Recognition of an archaeal molybdopterin synthase subunit by a minibinder

The site on the catalytic subunit of archaeal molybdopterin synthase posed a problem of mixed chemistry. Aromatic rings lay among acidic and basic side chains and exposed backbone groups, so a partner had to cover nonpolar surface while compensating any polar groups it took away from water.

Target sequence: MGDVPHAGVYEKDSLDLRKVFSQVLDFVSDGRTGAVAFFVGVVKSSGSAGKDVEVLEMESYVEHANQAIERICDEVVAEYGLNYAGVWHLVGRFGLGEAVVLVAVCGRGRKEVLAALPVIVERYKREPALFKKEVYIDGTHQWIEGA

Starting binder, 94 residues: SEEEAERQLRAVLEWLVEKAGTSEDLVQLFPITLLRFGPFLPPDVAARIAEEVLRGQPEIRMRIFPNPEDGSVDIVFEGLDENGRPFTYRVLLR

This is the structural model for those sequences.
């Protein structure tokens, strides 16, 4: 895969998602890719409990999460006939507006790419051992179902 | 396979026991994890694994209410928070 990092879980400061985005675009300059779609998960102020979020904390049992992400990417590529799929999920502490996860799906045309994107997003949120904690400005917190 | 999913669930739950800061955090994380494994394990198997892992956590009580008609399991987690206040969480596994 050249310069594109292996899909998986990364400490926040060990991977720059903007650089990964650019690396994917370089990778798909192969003459065989006609469409690329991305999803970016970003921290917002309106939390799941209706409270204002100050910090998002992401934790992972990395061994399971990496295996699950690899399986998800391989299965989605096969199911939709894609050229490539990747998920790069960060763990650590995140403030408002910070990106936490990047998903890429690359294929010959838009039909398979747009069909695959919601599937891979739903799967990465449910299957890997990734745990999301919303920390609110009032000092309370809550662990959230889904990544 | 079901055997692999059992091993993975146990490993994740044991890891959560080591990483959670409080018993209340752990009780939030167990239902989340059990629901996540729902497509891969029968409810009674998942509940039994969680009960086994929680044996080392005397501050948390887990009660399991299986429904033999449909195989679903209702689970109640109970305990005291850092201030001595009771907490309760419920999850339904199908």
């Amino acid at each position: 895969m050249g310069d594109v990092p292996h899909a998986g879980v990364y400490e926040k400061d060990s991977l720059d998602l903007r650089k990964v985005f650019s690396q994917v675009l370089d990778f798909v300059s192969d003459g065989r890719t006609g469409a690329v779609a991305f999803f970016v998960g970003v921290v917002k102020s309106s939390g799941s409990a209706g409270k204002d979020v100050e910090v998002l904390e992401m934790e992972s049992y990395v061994e399971h999460a990496n295996q699950a992400i690899e399986r998800i990417c391989d299965e989605v590529v096969a199911e939709y006939g894609l050229n490539y799929a990747g998920v790069w999920h960060l763990v650590g502490r995140f403030g408002l507006g910070e990106a936490v996860v990047l998903v890429a799906v690359c294929g010959r045309g838009r039909k398979e790419v747009l069909a695959a994107l919601p599937v891979i997003v739903e799967r990465y949120k449910r299957e890997p051992a990734l745990f999301k904690k919303e920390v609110y400005i009032d000092g309370t917190h809550q662990w959230i179902e889904g990544a | 396979s079901e055997e692999e999913a059992e091993r993975q669930l146990r490993a994740v739950l044991e890891w959560l026991v080591e990483k959670a800061g409080t018993s209340e955090d752990l009780v939030q994380l167990f239902p989340i994890t059990l629901l996540r494994f729902g497509p891969f394990l029968p409810p009674d198997v998942a509940a039994r694994i969680a009960e086994e892992v929680l044996r080392g956590q005397p501050e948390i009580r887990m009660r399991i209410f299986p429904n033999p008609e449909d195989g679903s399991v209702d689970i109640v987690f109970e305990g005291l928070d850092e201030n001595g206040r009771p907490f309760t969480y419920r999850v339904l596994l199908r």

All structures and outcomes here were computed rather than measured, with binding predicted from a model's assessment of the interface.

At the start, the binder's first helix laid Q8, V12, W15 and L16 across a patch that included target Y61, H64 and F131. Its second helix brought D25, Q28, L29 and I32 against target W143, while binder R36 hydrogen-bonded to the backbone of target R126, P128 and L130. Each trial made swaps in the incumbent, the best binder so far, and was judged against it.

1. A11F+L29V gave a large predicted loss. The new phenylalanine rested on target Y61, which alanine had only grazed, but valine at 29 kept only target W143 and no longer reached F131. The shorter side chain plausibly left that ring less covered, although neither swap was tested alone.

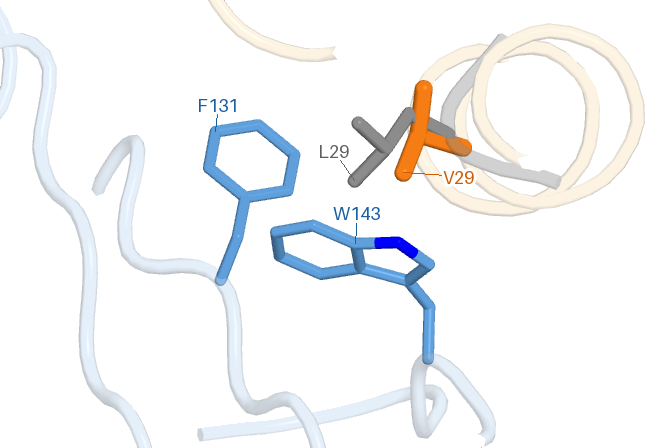
L29V beside target F131 and W143, with the old side chain gray, the new one orange and target residues blue. Dashes in these pictures mark polar contacts in a single prediction; the text counts only contacts that most of the models share.

2. Q28W led to a predicted loss. Glutamine had hydrogen-bonded to the backbone of target W143, whereas tryptophan lay against target Q142 and W143 without that bond. The added surface apparently did not repay the missing polar interaction.

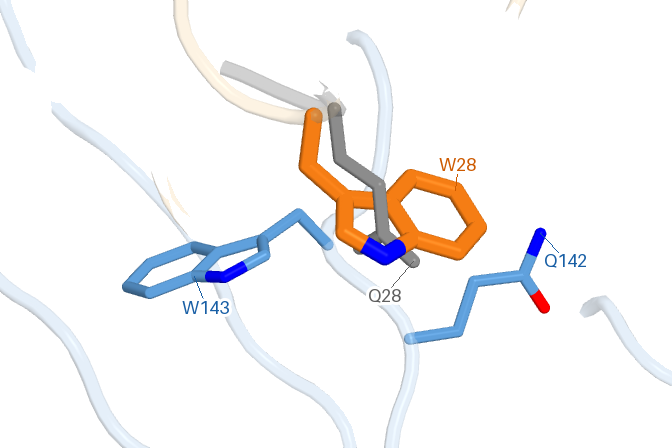
Q28W with target Q142 and W143.

3. A11L+L80E left the prediction essentially unchanged, and the incumbent stayed. Leucine at 11 made fuller contact with target Y61, while binder position 80, on a strand, had no lasting target contact in either form. More bulk beside the tyrosine offered no evident benefit.

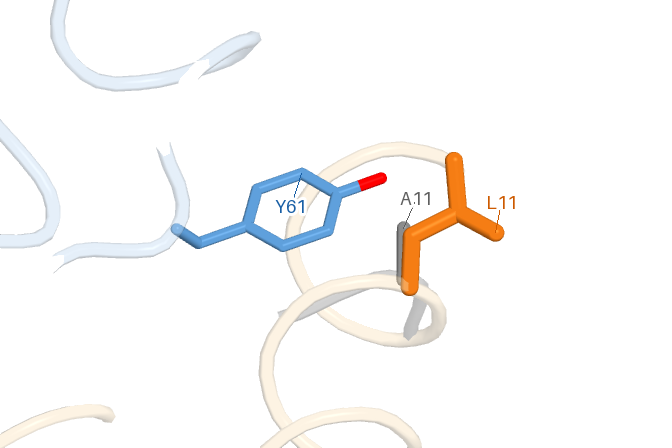
A11L with target Y61.

4. R36E+F37Q made no appreciable predicted difference and was not kept. Glutamate gave up arginine's backbone hydrogen bonds, stayed against target R126 and bonded to the backbone of target G146. Position 37 remained marginal. New contacts, including binder I32 with target I144 and binder F40 with target E127, may have offset those that disappeared.

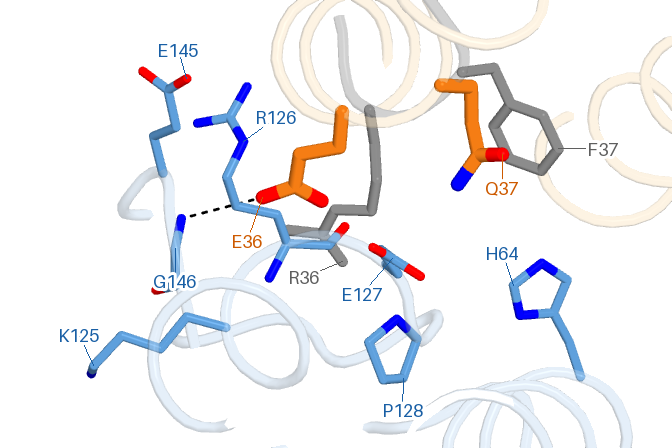
R36E+F37Q with target H64, R126, E127, P128 and G146.

5. R36K+P39R produced a predicted gain, and both swaps entered the incumbent. Lysine kept the hydrogen bonds to the backbone of target P128 and L130 and lay along P128, A129 and F131. In a binder loop where proline had made no steady contact, R39 formed a salt bridge with target E127, despite the like charge of target R123 nearby. Either swap, or both, could have been responsible.

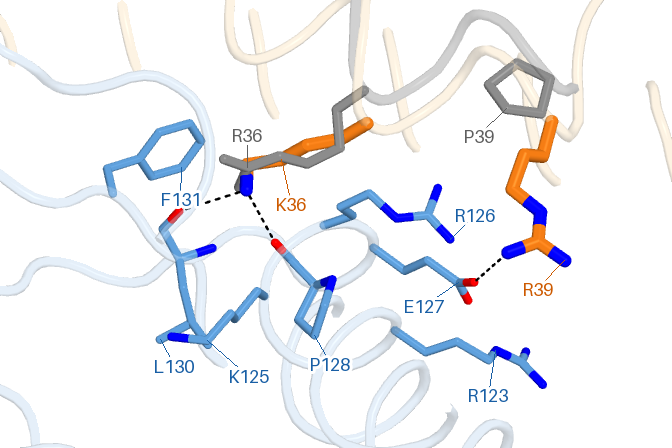
R36K+P39R with target R123, E127, P128, L130 and F131.

6. A predicted loss followed V12I+L16V. Isoleucine at 12 retained target Y61 and H64 but lost A129 and F131, and valine at 16 only brushed target F131. Binder I32 also left that ring, suggesting that even conservative swaps could disturb the fit around it.

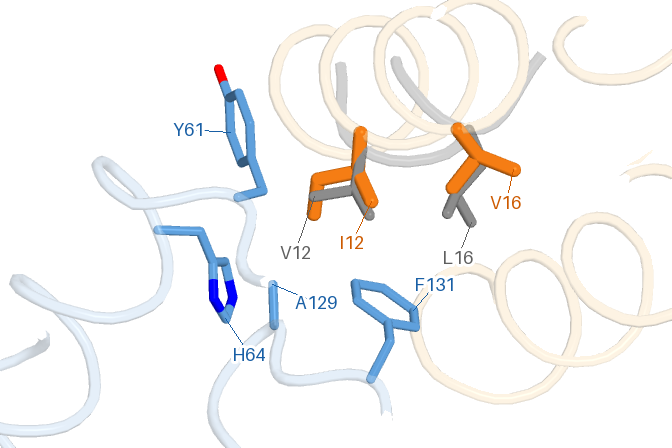
V12I+L16V with target Y61, H64, A129 and F131.

7. I32V caused a large predicted loss. Isoleucine had spanned target F131, W143, I144 and E145, of which valine reached only E145. Removing a single methylene group thus broke contact with both aromatic rings, the likely reason for so steep a cost.

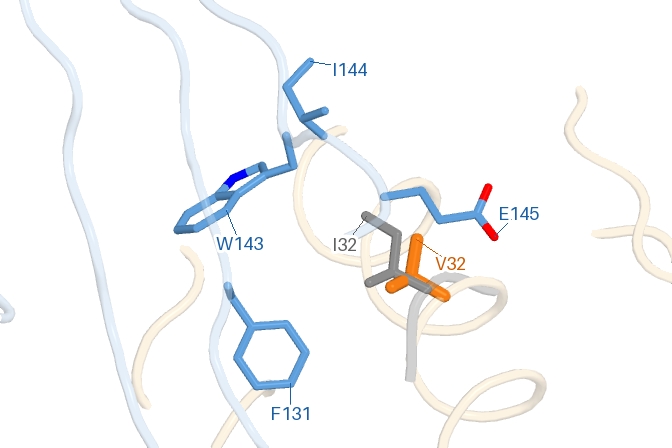
I32V with target F131, W143, I144 and E145.

8. For K36V, the result was a predicted loss. Lysine's ammonium group had donated hydrogen bonds to the backbone of target P128 and L130. Valine, short and without a side-chain donor, merely skimmed the region, so both lost bonding and lost packing probably contributed.

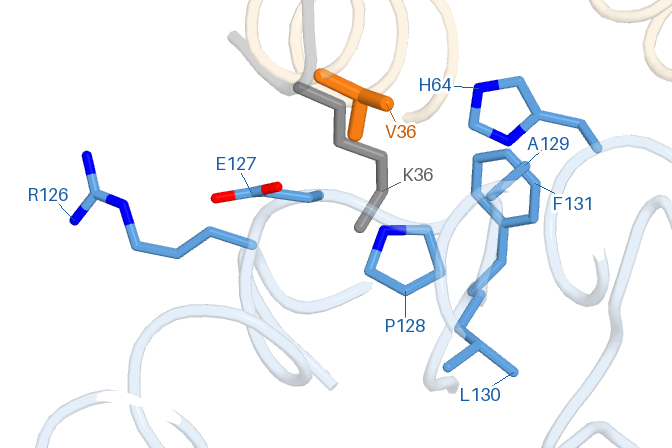
K36V with target R126, P128, A129, L130 and F131.

9. L16I+L29Q brought a large predicted loss. Isoleucine at 16 still met target F131, but glutamine at 29 held only target W143. Binder V12 and I32 also lost the F131 contact, although binder T33 gained it. As in trial 1, replacing L29 was the plausible cause, again without being isolated.

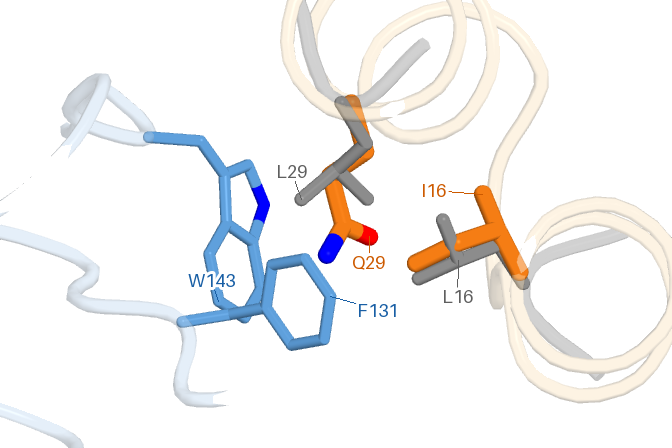
L16I+L29Q with target F131 and W143.

10. K36Q registered a predicted loss. Glutamine hydrogen-bonded to the backbone of target R126 and P128, but lacked lysine's bond to target L130 and its packing against A129 and F131. The ability to donate hydrogen bonds seemed insufficient in itself to match lysine.

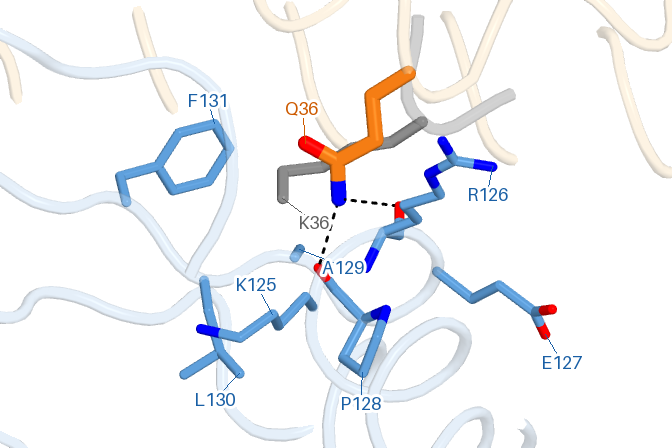
K36Q with target R126, P128, A129, L130 and F131.

11. With D25L+L35N, the predicted loss was large. Leucine at 25 stayed against target W143 but could not reproduce aspartate's hydrogen bonds to H141 and W143. Asparagine at 35 let go of target E145, and binder Q28 lost its backbone bond. The second helix appeared to loosen at several points, with neither swap separately accountable.

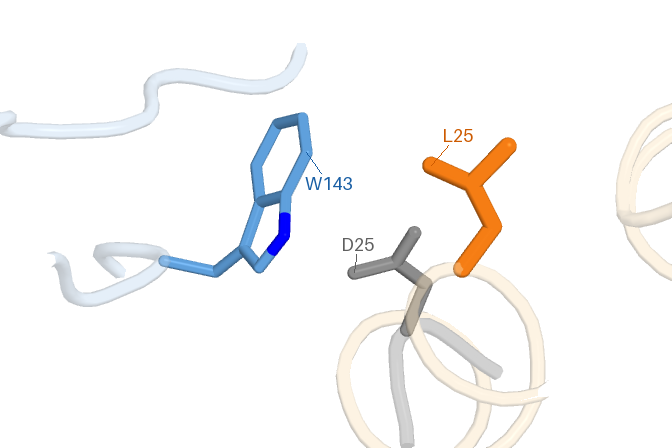
D25L with target W143, the old binder laid onto the new pose.

12. V12L+I32H incurred a large predicted loss. Histidine made no stable target contact where isoleucine had bridged F131 and W143, and leucine at 12 kept target Y61 and F131 but lost H64 and A129. The binder also shifted on the target. Trial 7 made position 32 the likelier culprit, though both swaps may have mattered.

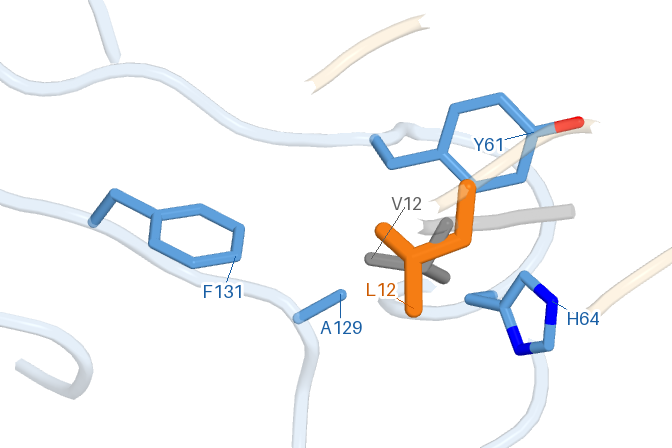
V12L with target Y61, H64, A129 and F131.

13. W15F resulted in a predicted loss. Phenylalanine preserved the contacts with target S60 and Y61 but not with F131. The larger indole of tryptophan was presumably needed to span the two target rings.

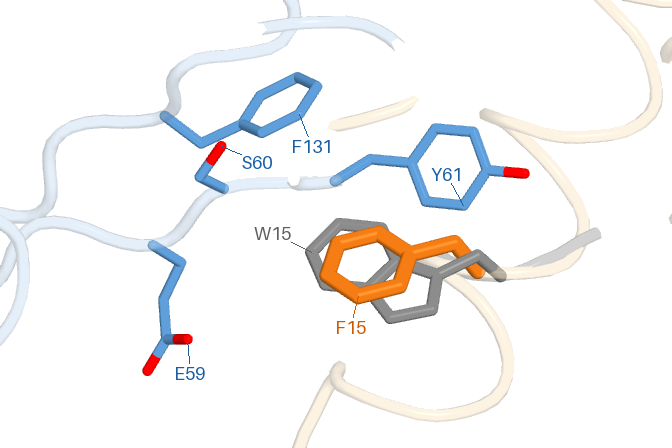
W15F with target E59, S60, Y61 and F131.

14. A46L yielded a predicted gain and was carried forward. Neither residue at this position in the binder's third helix made steady contact with the target. Elsewhere, binder A11 settled against target Y61, and binder K36 lost its packing with target P128 and A129. These contacts did not explain the gain.

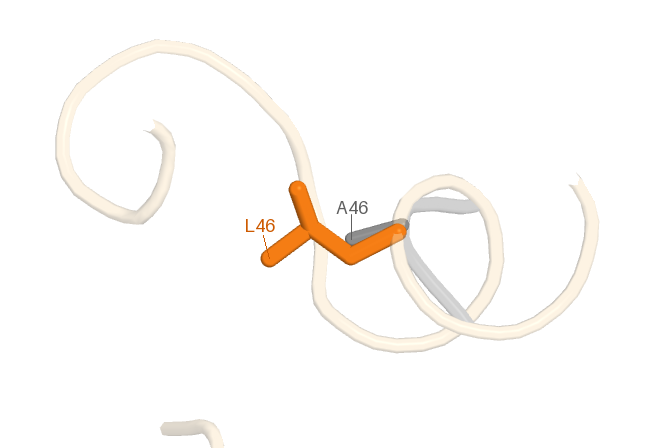
A46L, with no target residue close enough to be drawn.

15. R55A was about neutral in the prediction, so the incumbent stood. Neither arginine nor alanine at this third-helix position engaged the target, and renewed packing between binder K36 and target P128 brought no evident advantage.

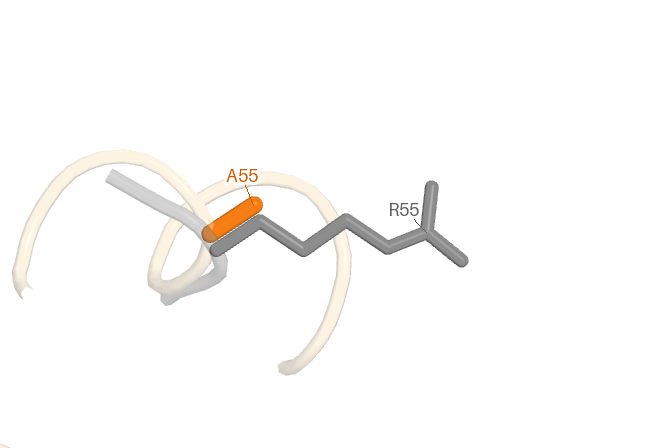
R55A, with no target residue near enough to be shown.

16. A large predicted loss came with F37Y. Phenylalanine had rested against target H64, which tyrosine scarcely reached. The added hydroxyl may have been hard to accommodate, but this small change in contact did not account for the size of the loss, and glutamine had been tolerated here in the different setting of trial 4.

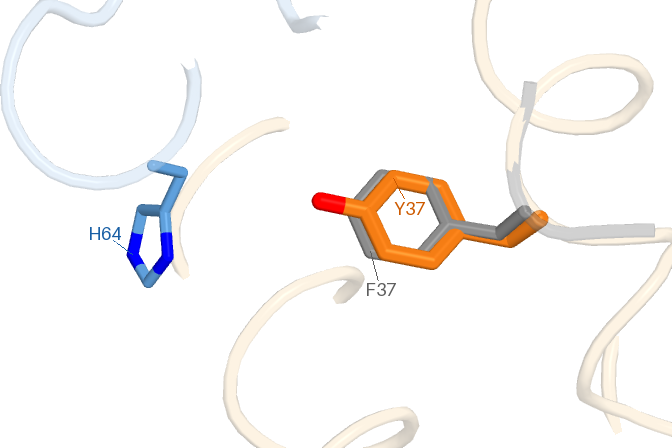
F37Y with target H64.

17. A11F+K36D showed a large predicted loss. Aspartate formed a salt bridge with target R126 but forfeited lysine's backbone bonds and its contact with target F131, a ring that binder V12 and I32 also left. Phenylalanine at 11 only grazed target Y61. The new charge pair evidently could not compensate, although the two swaps' shares remained unresolved.

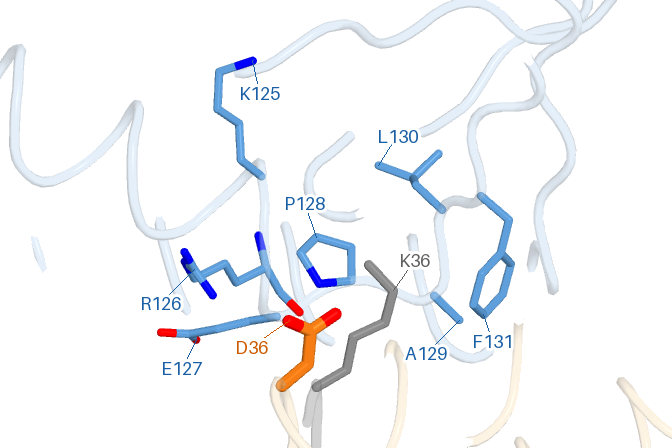
K36D with target R126, P128, L130 and F131.

The best design was the incumbent from trial 14, which carried R36K+P39R+A46L and represented a large predicted gain over the start.

Final binder: SEEEAERQLRAVLEWLVEKAGTSEDLVQLFPITLLKFGRFLPPDVLARIAEEVLRGQPEIRMRIFPNPEDGSVDIVFEGLDENGRPFTYRVLLR

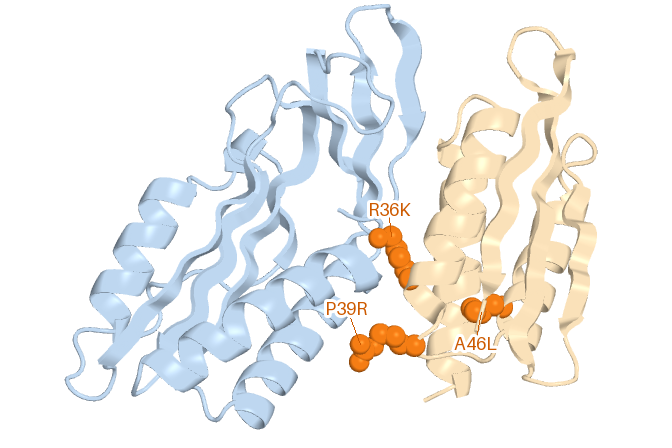
The final complex, with the target pale blue, the binder pale orange and the side chains changed by R36K+P39R+A46L as orange spheres.

Above all, the predictions favored a closely fitted nonpolar cover for target Y61, F131 and W143. Single swaps supported isoleucine at binder position 32 and tryptophan at 15, while paired swaps pointed less directly to valine at 12 and leucine at 16 and 29. Beside target H64, binder position 37 was better served by phenylalanine than by tyrosine.

Around this core, the favored polar groups had specific partners. Lysine at binder position 36 bonded to the backbone of target P128 and L130, and glutamine at 28 to that of target W143. On the evidence of paired swaps, aspartate at 25 suited target H141 and W143, and arginine at 39 suited target E127. Leucine was also preferred at binder position 46, for reasons unknown. The predictions argued against shortening the core side chains or making them polar, and against trading hydrogen bonds for bulk. Lost contact with target F131 was a recurring mark of the designs predicted to bind less well.